# Designing a minibinder against an Imm11 family protein

The target is an Imm11 family protein from Lachnospiraceae.

Target sequence: MYFIMEEDKRIQNRIRFKDIESNVAYEFEDNELSQIQDISVLFMKGNCDSVYPDVIETPVFMVSDRLKVLLEPYDSDVFYRRVALNQVEEQKQKMYWLLLTEKIECLDEKTEYYPNGWNKRIVLNRKRIGTRRIFKVKGIMTPKILVHVDVAESIMRRDFDGISFHPVELCQEEW

Starting binder: DLVELLIAIFAEVQELRFRLLESERRGASDRAIRRVERRLRRAQRLWRRVRRQSWGFDDPARD

Here is the predicted structure of the unmutated complex.
């Protein structure tokens, strides 16, 4: 059983990136970590009540330091690149991590797309996932982080904030 | 069918976690927070019990 791990978009007063959106917009379709590897500091705007969620999805996918520590032991071929999030007005710095891993060819033939190429129905092939617990899927319009149910449960047992999990359909009629 | 049940319980756990954190952020009363916490713990225990029953069907890491 696997879940898509995303930012919970219900969070009010989410911290925002300062003056970076235009530079990252050209990377939207790729969301490739190699194009953002030179970014070690990002500037934020907000106030003292702004929320720093444990998963940030836009403009680039990042996890909080506390979440990175939890995730790191699961898969040895998942790497993390440090990013400092600076909020100058509040004199705050938060450590976040980019998640670097191979995109896996695990889409099943039952996967459906809209005419514009966006995913309508994501179906994964269980055998192609193998023993992976944290991975990215090759061939989808927006890179998504997939987690095994054990990872999702481990997160949900704790007080992480701003994370949502969506179950993904698996192909193999054994389900 | 157990897989669908696990998904439904996990969705409930996820919703209760959100409500708990939101209640704490808003400064809700201790009584209101404890009520959500009890529901959350109950849902988490149910999830683990059902998960144990389904372990052989749904563990890709078993092998």
């Amino acid at each position: 059983m696997y879940f898509i791990m995303e930012e919970d978009k219900r969070i009010q007063n989410r911290i925002r990136f300062k003056d970076i959106e235009s530079n990252v917009a050209y990377e939207f379709e790729d969301n490739e970590l190699s194009q953002i590897q030179d970014i070690s500091v990002l500037f934020m705007k907000g106030n003292c009540d702004s929320v720093y969620p444990d998963v940030i999805e836009t403009p680039v996918f990042m996890v909080s330091d506390r979440l990175k520590v939890l995730l790191e032991p699961y898969d040895s071929d998942v790497f993390y690149r440090r990013v400092a999030l600076n909020q100058v007005e509040e004199q705050k710095q938060k450590m976040y991590w980019l998640l670097l891993t191979e995109k896996i060819e695990c889409l099943d033939e039952k996967t459906e797309y809209y005419p514009n190429g966006w995913n309508k129905r994501i179906v994964l092939n269980r055998k192609r996932i193998g023993t992976r617990r944290i991975f990215k899927v090759k061939g989808i319009m927006t890179p998504k982080i997939l987690v095994h149910v054990d990872v999702a449960e481990s997160i949900m047992r704790r007080d992480f904030d701003g994370i949502s999990f969506h179950p993904v359909e698996l192909c193999q009629e054994e389900w | 069918d157990l897989v669908e049940l696990l998904i439904a319980i996990f969705a409930e756990v996820q919703e209760l976690r959100f409500r708990l954190l939101e209640s704490e952020r808003r400064g809700a009363s201790d009584r209101a927070i404890r009520r959500v916490e009890r529901r959350l713990r109950r849902a988490q225990r149910l999830w683990r019990r059902v998960r144990r029953q389904s372990w052989g069907f749904d563990d890709p890491a078993r092998d």

All structures and outcomes here are computed rather than measured, with each effect judged by comparing predicted interfaces.

## D59P

What happens when proline replaces the binder's loop residue D59?

Prediction: D59P scores above the starting design and becomes the current lead. The aspartate only grazes target H148, and proline has no steady partner. Nearby, however, binder A61 and R62 gain backbone hydrogen bonds to target D150 and R133, respectively, so proline may help by stiffening the loop.

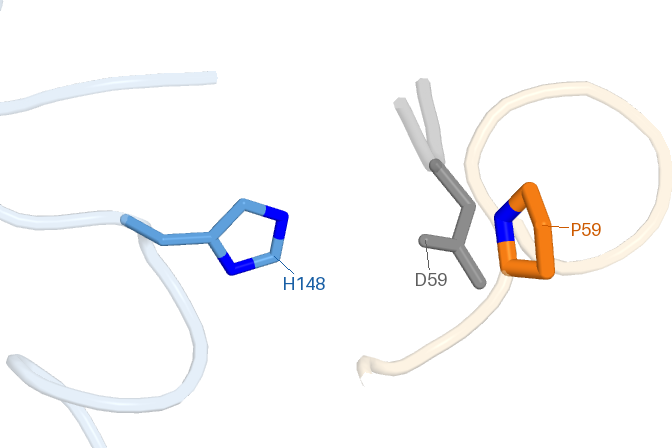
D59P near target H148, with the old side chain gray, the new one orange and target residues blue. Dashes in these pictures mark polar contacts in a single prediction; the text goes by what most predictions agree on, which may be fewer bonds.

## Q14L

Can leucine stand in for Q14 in the binder's first helix?

Prediction: Q14L ranks far lower than the current lead. Glutamine rests against target M156, S164 and F165 and hydrogen-bonds to the F165 backbone. Leucine touches only F165 and cannot make that bond, which probably anchors the helix.

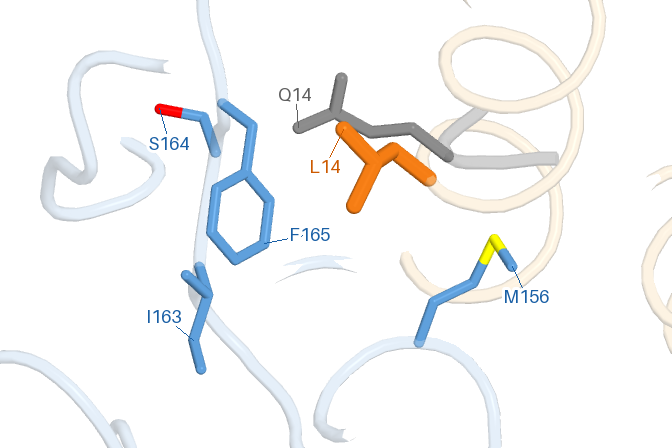
Q14L with target M156, I163, S164 and F165.

## D58Y

How does tyrosine fare in place of the binder's loop residue D58?

Prediction: D58Y leaves computed binding about level and is not kept. Faint contacts with target M1, H148 and V149 give way to firmer contact with M1, while binder R62 loses its bond to target R133. These effects may cancel.

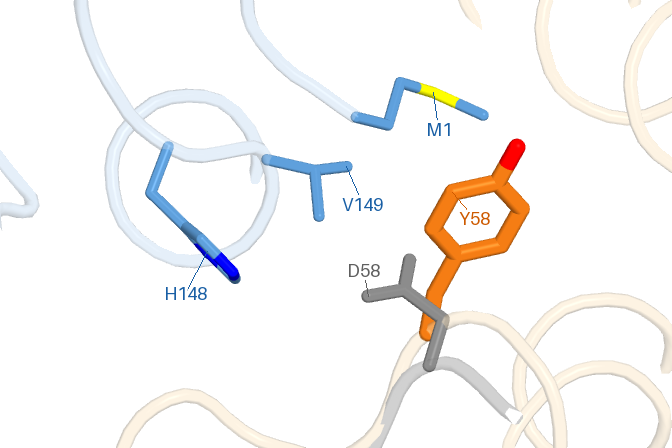
D58Y with target M1, H148 and V149.

## W47F

What if W47, in the binder's second helix, becomes phenylalanine?

Prediction: W47F ranks about the same, so the lead keeps tryptophan. Either ring lies against target V149 and E153, suggesting that the smaller one covers this patch adequately.

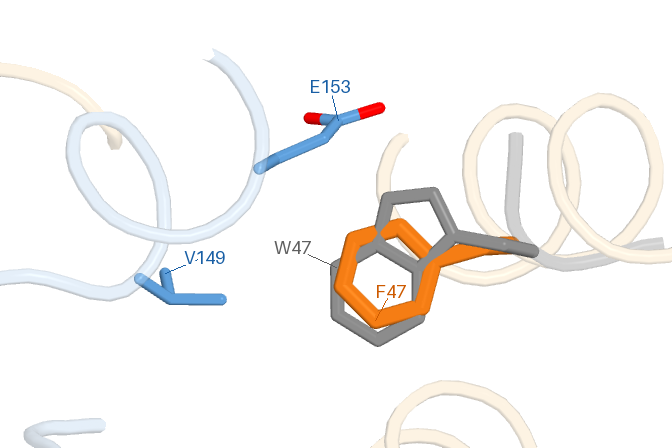
W47F beside target V149 and E153.

## A61I

What does isoleucine do in place of A61 in the binder's loop?

Prediction: Computed binding goes up with A61I, which joins D59P in the current lead. Isoleucine keeps alanine's contacts with target R133 and D150, including the backbone hydrogen bond to D150, and also reaches target Y74 and H148. The larger nonpolar side chain likely fills space that alanine leaves open.

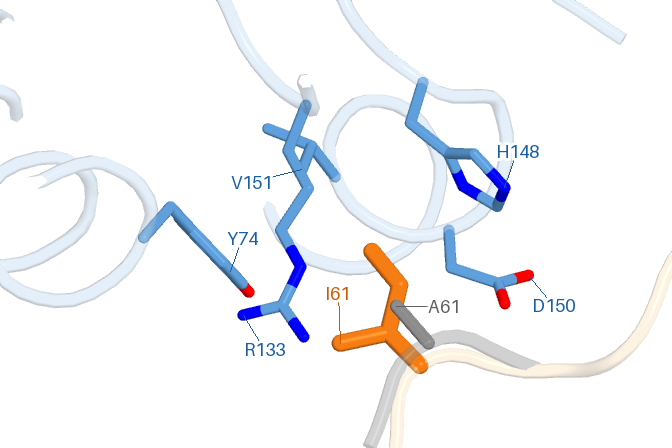
A61I among target Y74, R133, H148 and D150.

## W47K

How does the binder respond to lysine in place of W47?

Prediction: W47K scores far below the current lead. The binder adopts a different pose, in which lysine leaves the ring's partners, target V149 and E153, for a salt bridge with target D159 and hydrogen bonds to the M156 and R158 backbone. The new charge may draw the binder into a poorer fit.

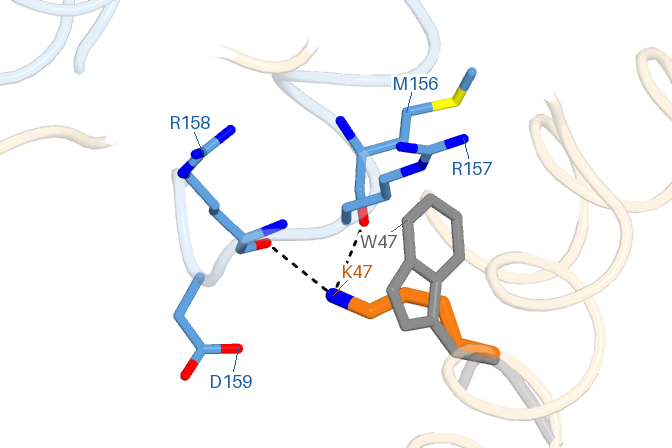
W47K with target M156, R158 and D159, the old binder overlaid on the new pose.

## R17H and W47K

What if W47K comes with histidine at R17 in the binder's first helix?

Prediction: R17H with W47K is expected to hurt greatly, and the lead stands. The pose again differs, with binder K47 bridging to target D159. Histidine gives up arginine's hydrogen bonds to the target backbone at M156 and R158 and bonds to target D161 instead. Since W47K alone is already costly, histidine's share is unclear.

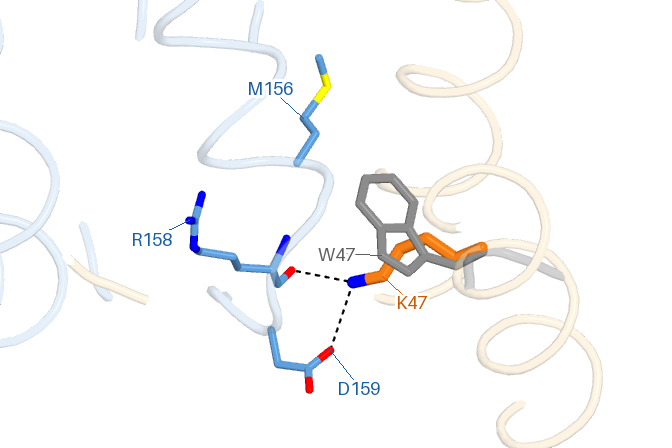
W47K in the double mutant with target M156, R158 and D159, the old binder overlaid on the new pose.

## Q14G

What follows from trimming binder Q14 to glycine?

Prediction: Predicted binding is much weaker with Q14G than with the current lead. Glycine only brushes target M156 and loses the hydrogen bond to the target's F165 backbone. It may also loosen the helix, but the missing bond is a likely cause shared with Q14L.

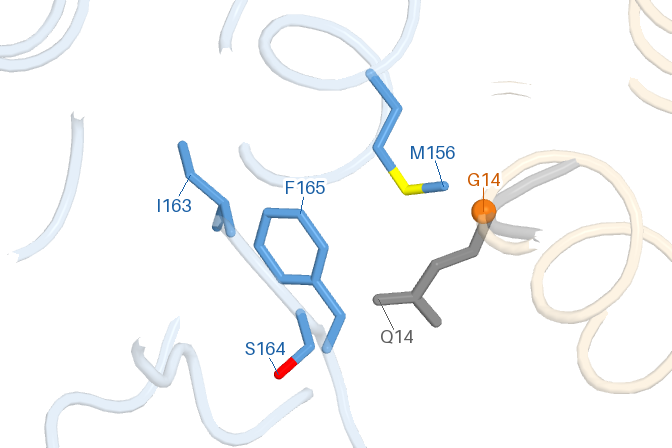
Q14G with target M156, I163, S164 and F165.

## F10M and P60L

How does methionine at F10, in the binder's first helix, combine with leucine at P60 in its loop?

Prediction: F10M with P60L ranks lower than the current lead. Methionine keeps the ring's contacts with target F3, M156 and F165 but not A152 or E153. Binder position 60 stays peripheral, skimming target R158 instead of D150. The pose shifts and binder R25 loses its salt bridge to target D161, but neither change can be singled out.

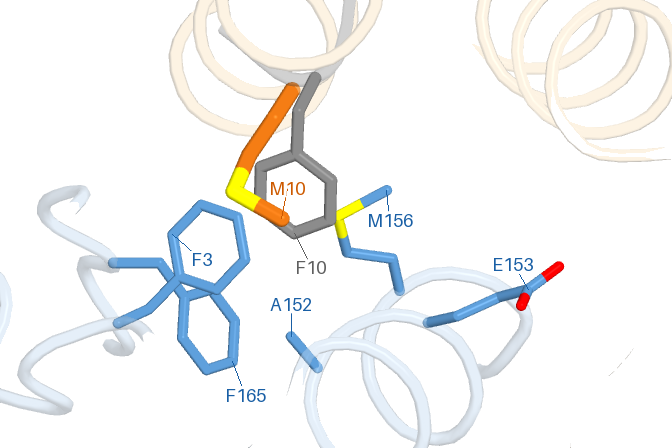
F10M, from the mutant with P60L, among target F3, A152, E153, M156 and F165.

## F10M and I61H

And if F10M is paired with histidine at the binder's loop residue I61?

Prediction: Computed binding goes down for F10M with I61H, so neither is kept. Methionine again misses target A152 and E153, while histidine holds none of isoleucine's contacts with target Y74, R133, H148 and D150. Either loss could contribute.

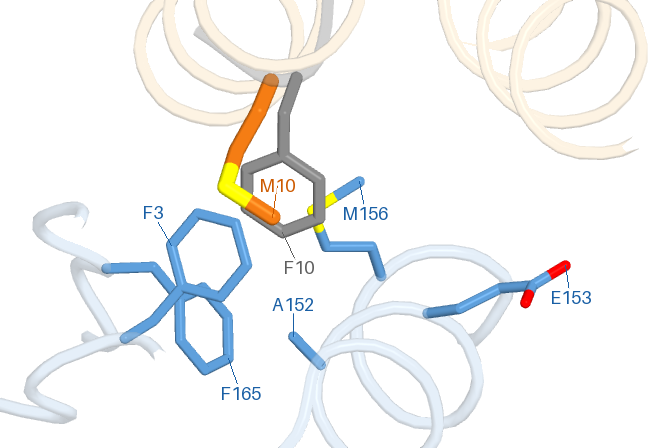
F10M, from the mutant with I61H, among target F3, A152, E153, M156 and F165.

## F18L

Can leucine take the place of F18 in the binder's first helix?

Prediction: F18L scores far below the current lead. Both side chains touch target R10, but the pose shifts, parting binder R25 from target D161 and binder I61 from target Y74. A flat aromatic ring may hold arginine's charged group in a way leucine cannot.

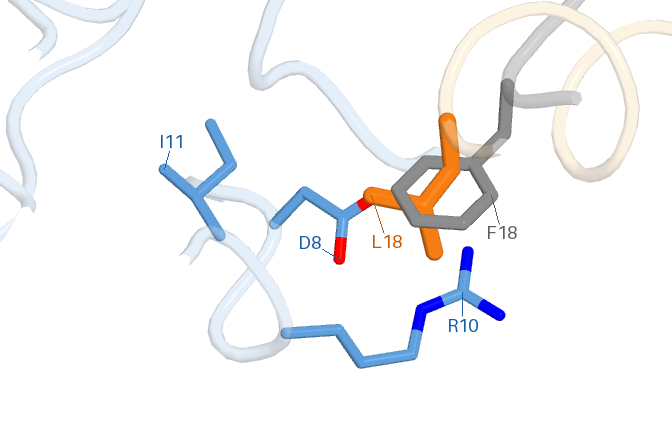
F18L near target D8, R10 and I11.

## F10K

What does lysine do at binder F10?

Prediction: F10K ranks far lower than the current lead, and the binder cannot be placed reliably. Phenylalanine sits in a largely nonpolar patch formed by target F3, A152, E153, M156 and F165, where burying a charge is probably costly.

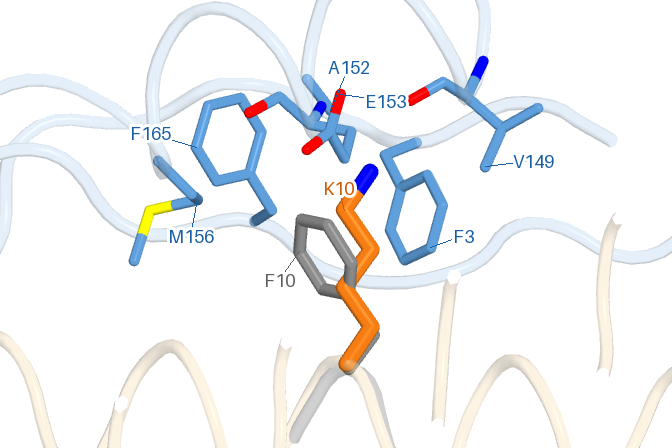
F10K overlaid on the earlier design's pose, with target F3, A152, M156 and F165.

## F10S and W47L

What happens with serine at binder F10 and leucine at W47?

Prediction: Predicted binding is far weaker for F10S with W47L, and the lead is unchanged. No dependable pose emerges, so the new contacts are unknown. Both helices lose an aromatic ring, plausibly uncovering the surface around target F3, V149 and M156, though the two effects cannot be separated.

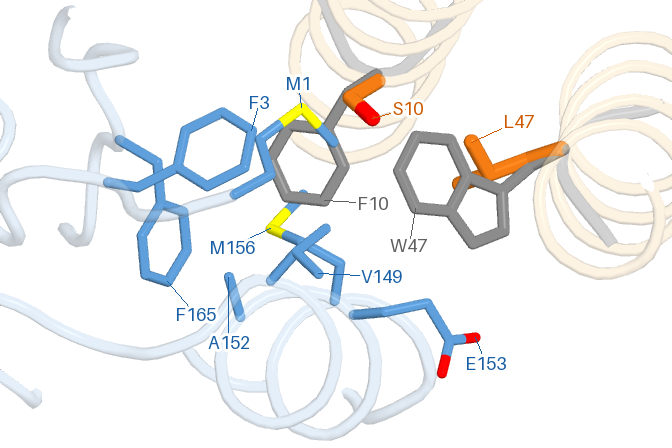
F10S and W47L overlaid on the earlier design's pose, with target F3, V149, E153, M156 and F165.

## R51K

How does lysine compare with R51 in the binder's second helix?

Prediction: R51K is expected to hurt badly and is not kept. Arginine forms a salt bridge with target D150, whereas the mutant has no trustworthy placement. Because the charge is preserved, arginine's reach and forked hydrogen-bonding group may be what matter.

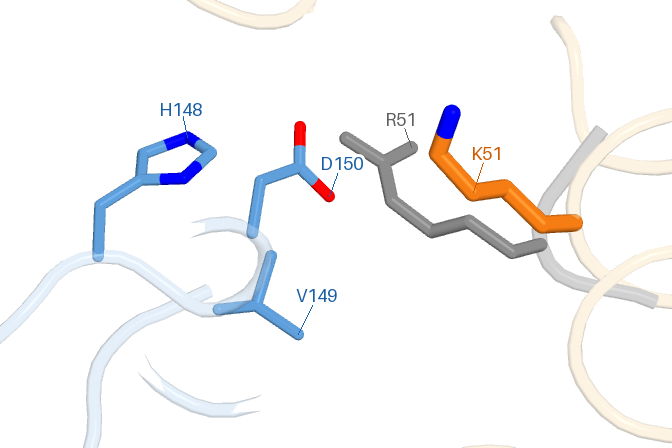
R51K overlaid on the earlier design's pose, with target H148, V149 and D150.

## L21K and W47K

What if W47K comes with lysine at L21 in the binder's first helix?

Prediction: L21K with W47K ranks higher, and both changes enter the current lead. Where leucine touched target D161, binder K21 keeps that contact and adds a salt bridge to target D159. Binder K47 gives up tryptophan's contact with target V149 but forms a salt bridge with target E153.

W47K alone ranks far lower on the same lead, so L21K makes the difference when K47 is present. Perhaps K21 claims target D159, leaving K47 to pair with E153. L21K is not tested alone.

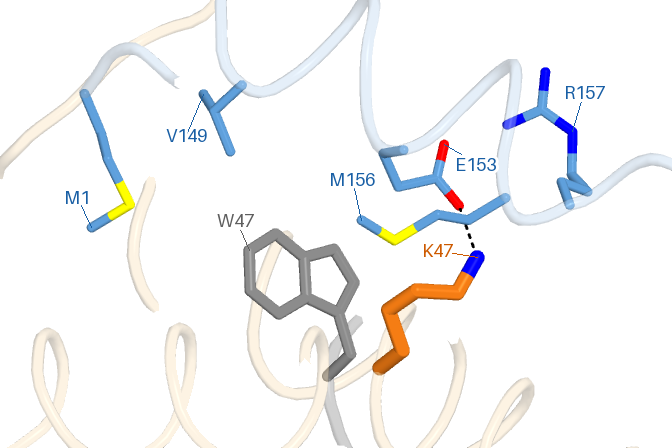
W47K, from the mutant with L21K, near target V149, E153, M156 and R157.

## L6I

Can isoleucine replace L6 in the binder's first helix?

Prediction: Computed binding drops sharply with L6I, so the lead keeps leucine. Leucine rests on target M1, while isoleucine finds no lasting contact. Branching closer to the backbone may spoil the fit, but this contact hardly explains so large an effect.

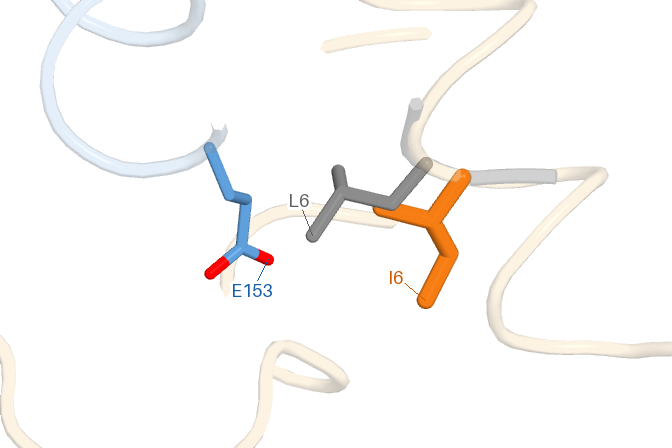
L6I with target E153, the old binder overlaid on the new pose.

## The resulting design

The best design carries L21K, W47K, D59P and A61I. It scores far above the start, and its interface is predicted with confidence.

Final binder: DLVELLIAIFAEVQELRFRLKESERRGASDRAIRRVERRLRRAQRLKRRVRRQSWGFDPPIRD

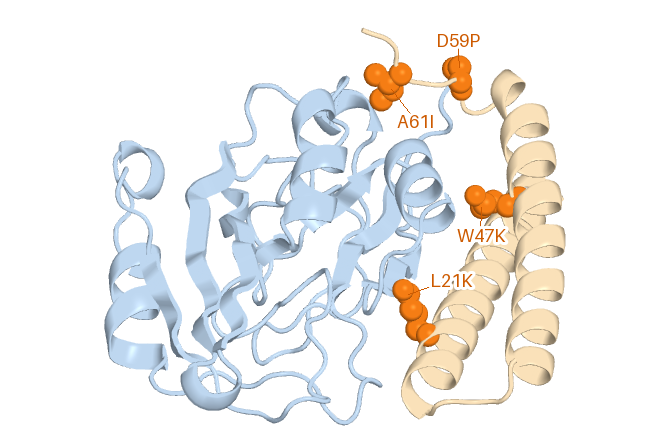
The final complex, with the target pale blue, the binder pale orange and side chains that differ from the start as orange spheres.

## What does this target want from a binder?

On the binder's first helix, the predictions favor aromatic F10 against target F3 and M156, the Q14 amide bonded to the target's F165 backbone, aromatic F18 against target R10, and L6 beside target M1.

They also favor positive side chains facing the target's acidic residues: binder R17 and K21 at target D159, R25 at D161, and arginine specifically at position 51 for D150. Binder position 47 takes an aromatic ring, or lysine paired with target E153 when K21 is present. In the binder's loop, the predictions prefer proline at 59 and nonpolar isoleucine at 61, near target R133 and H148.

The predictions argue against removing the binder's Q14 amide, replacing its F10 or F18 rings, or adding K47 without K21. Even conservative swaps such as L6I and R51K are expected to be costly.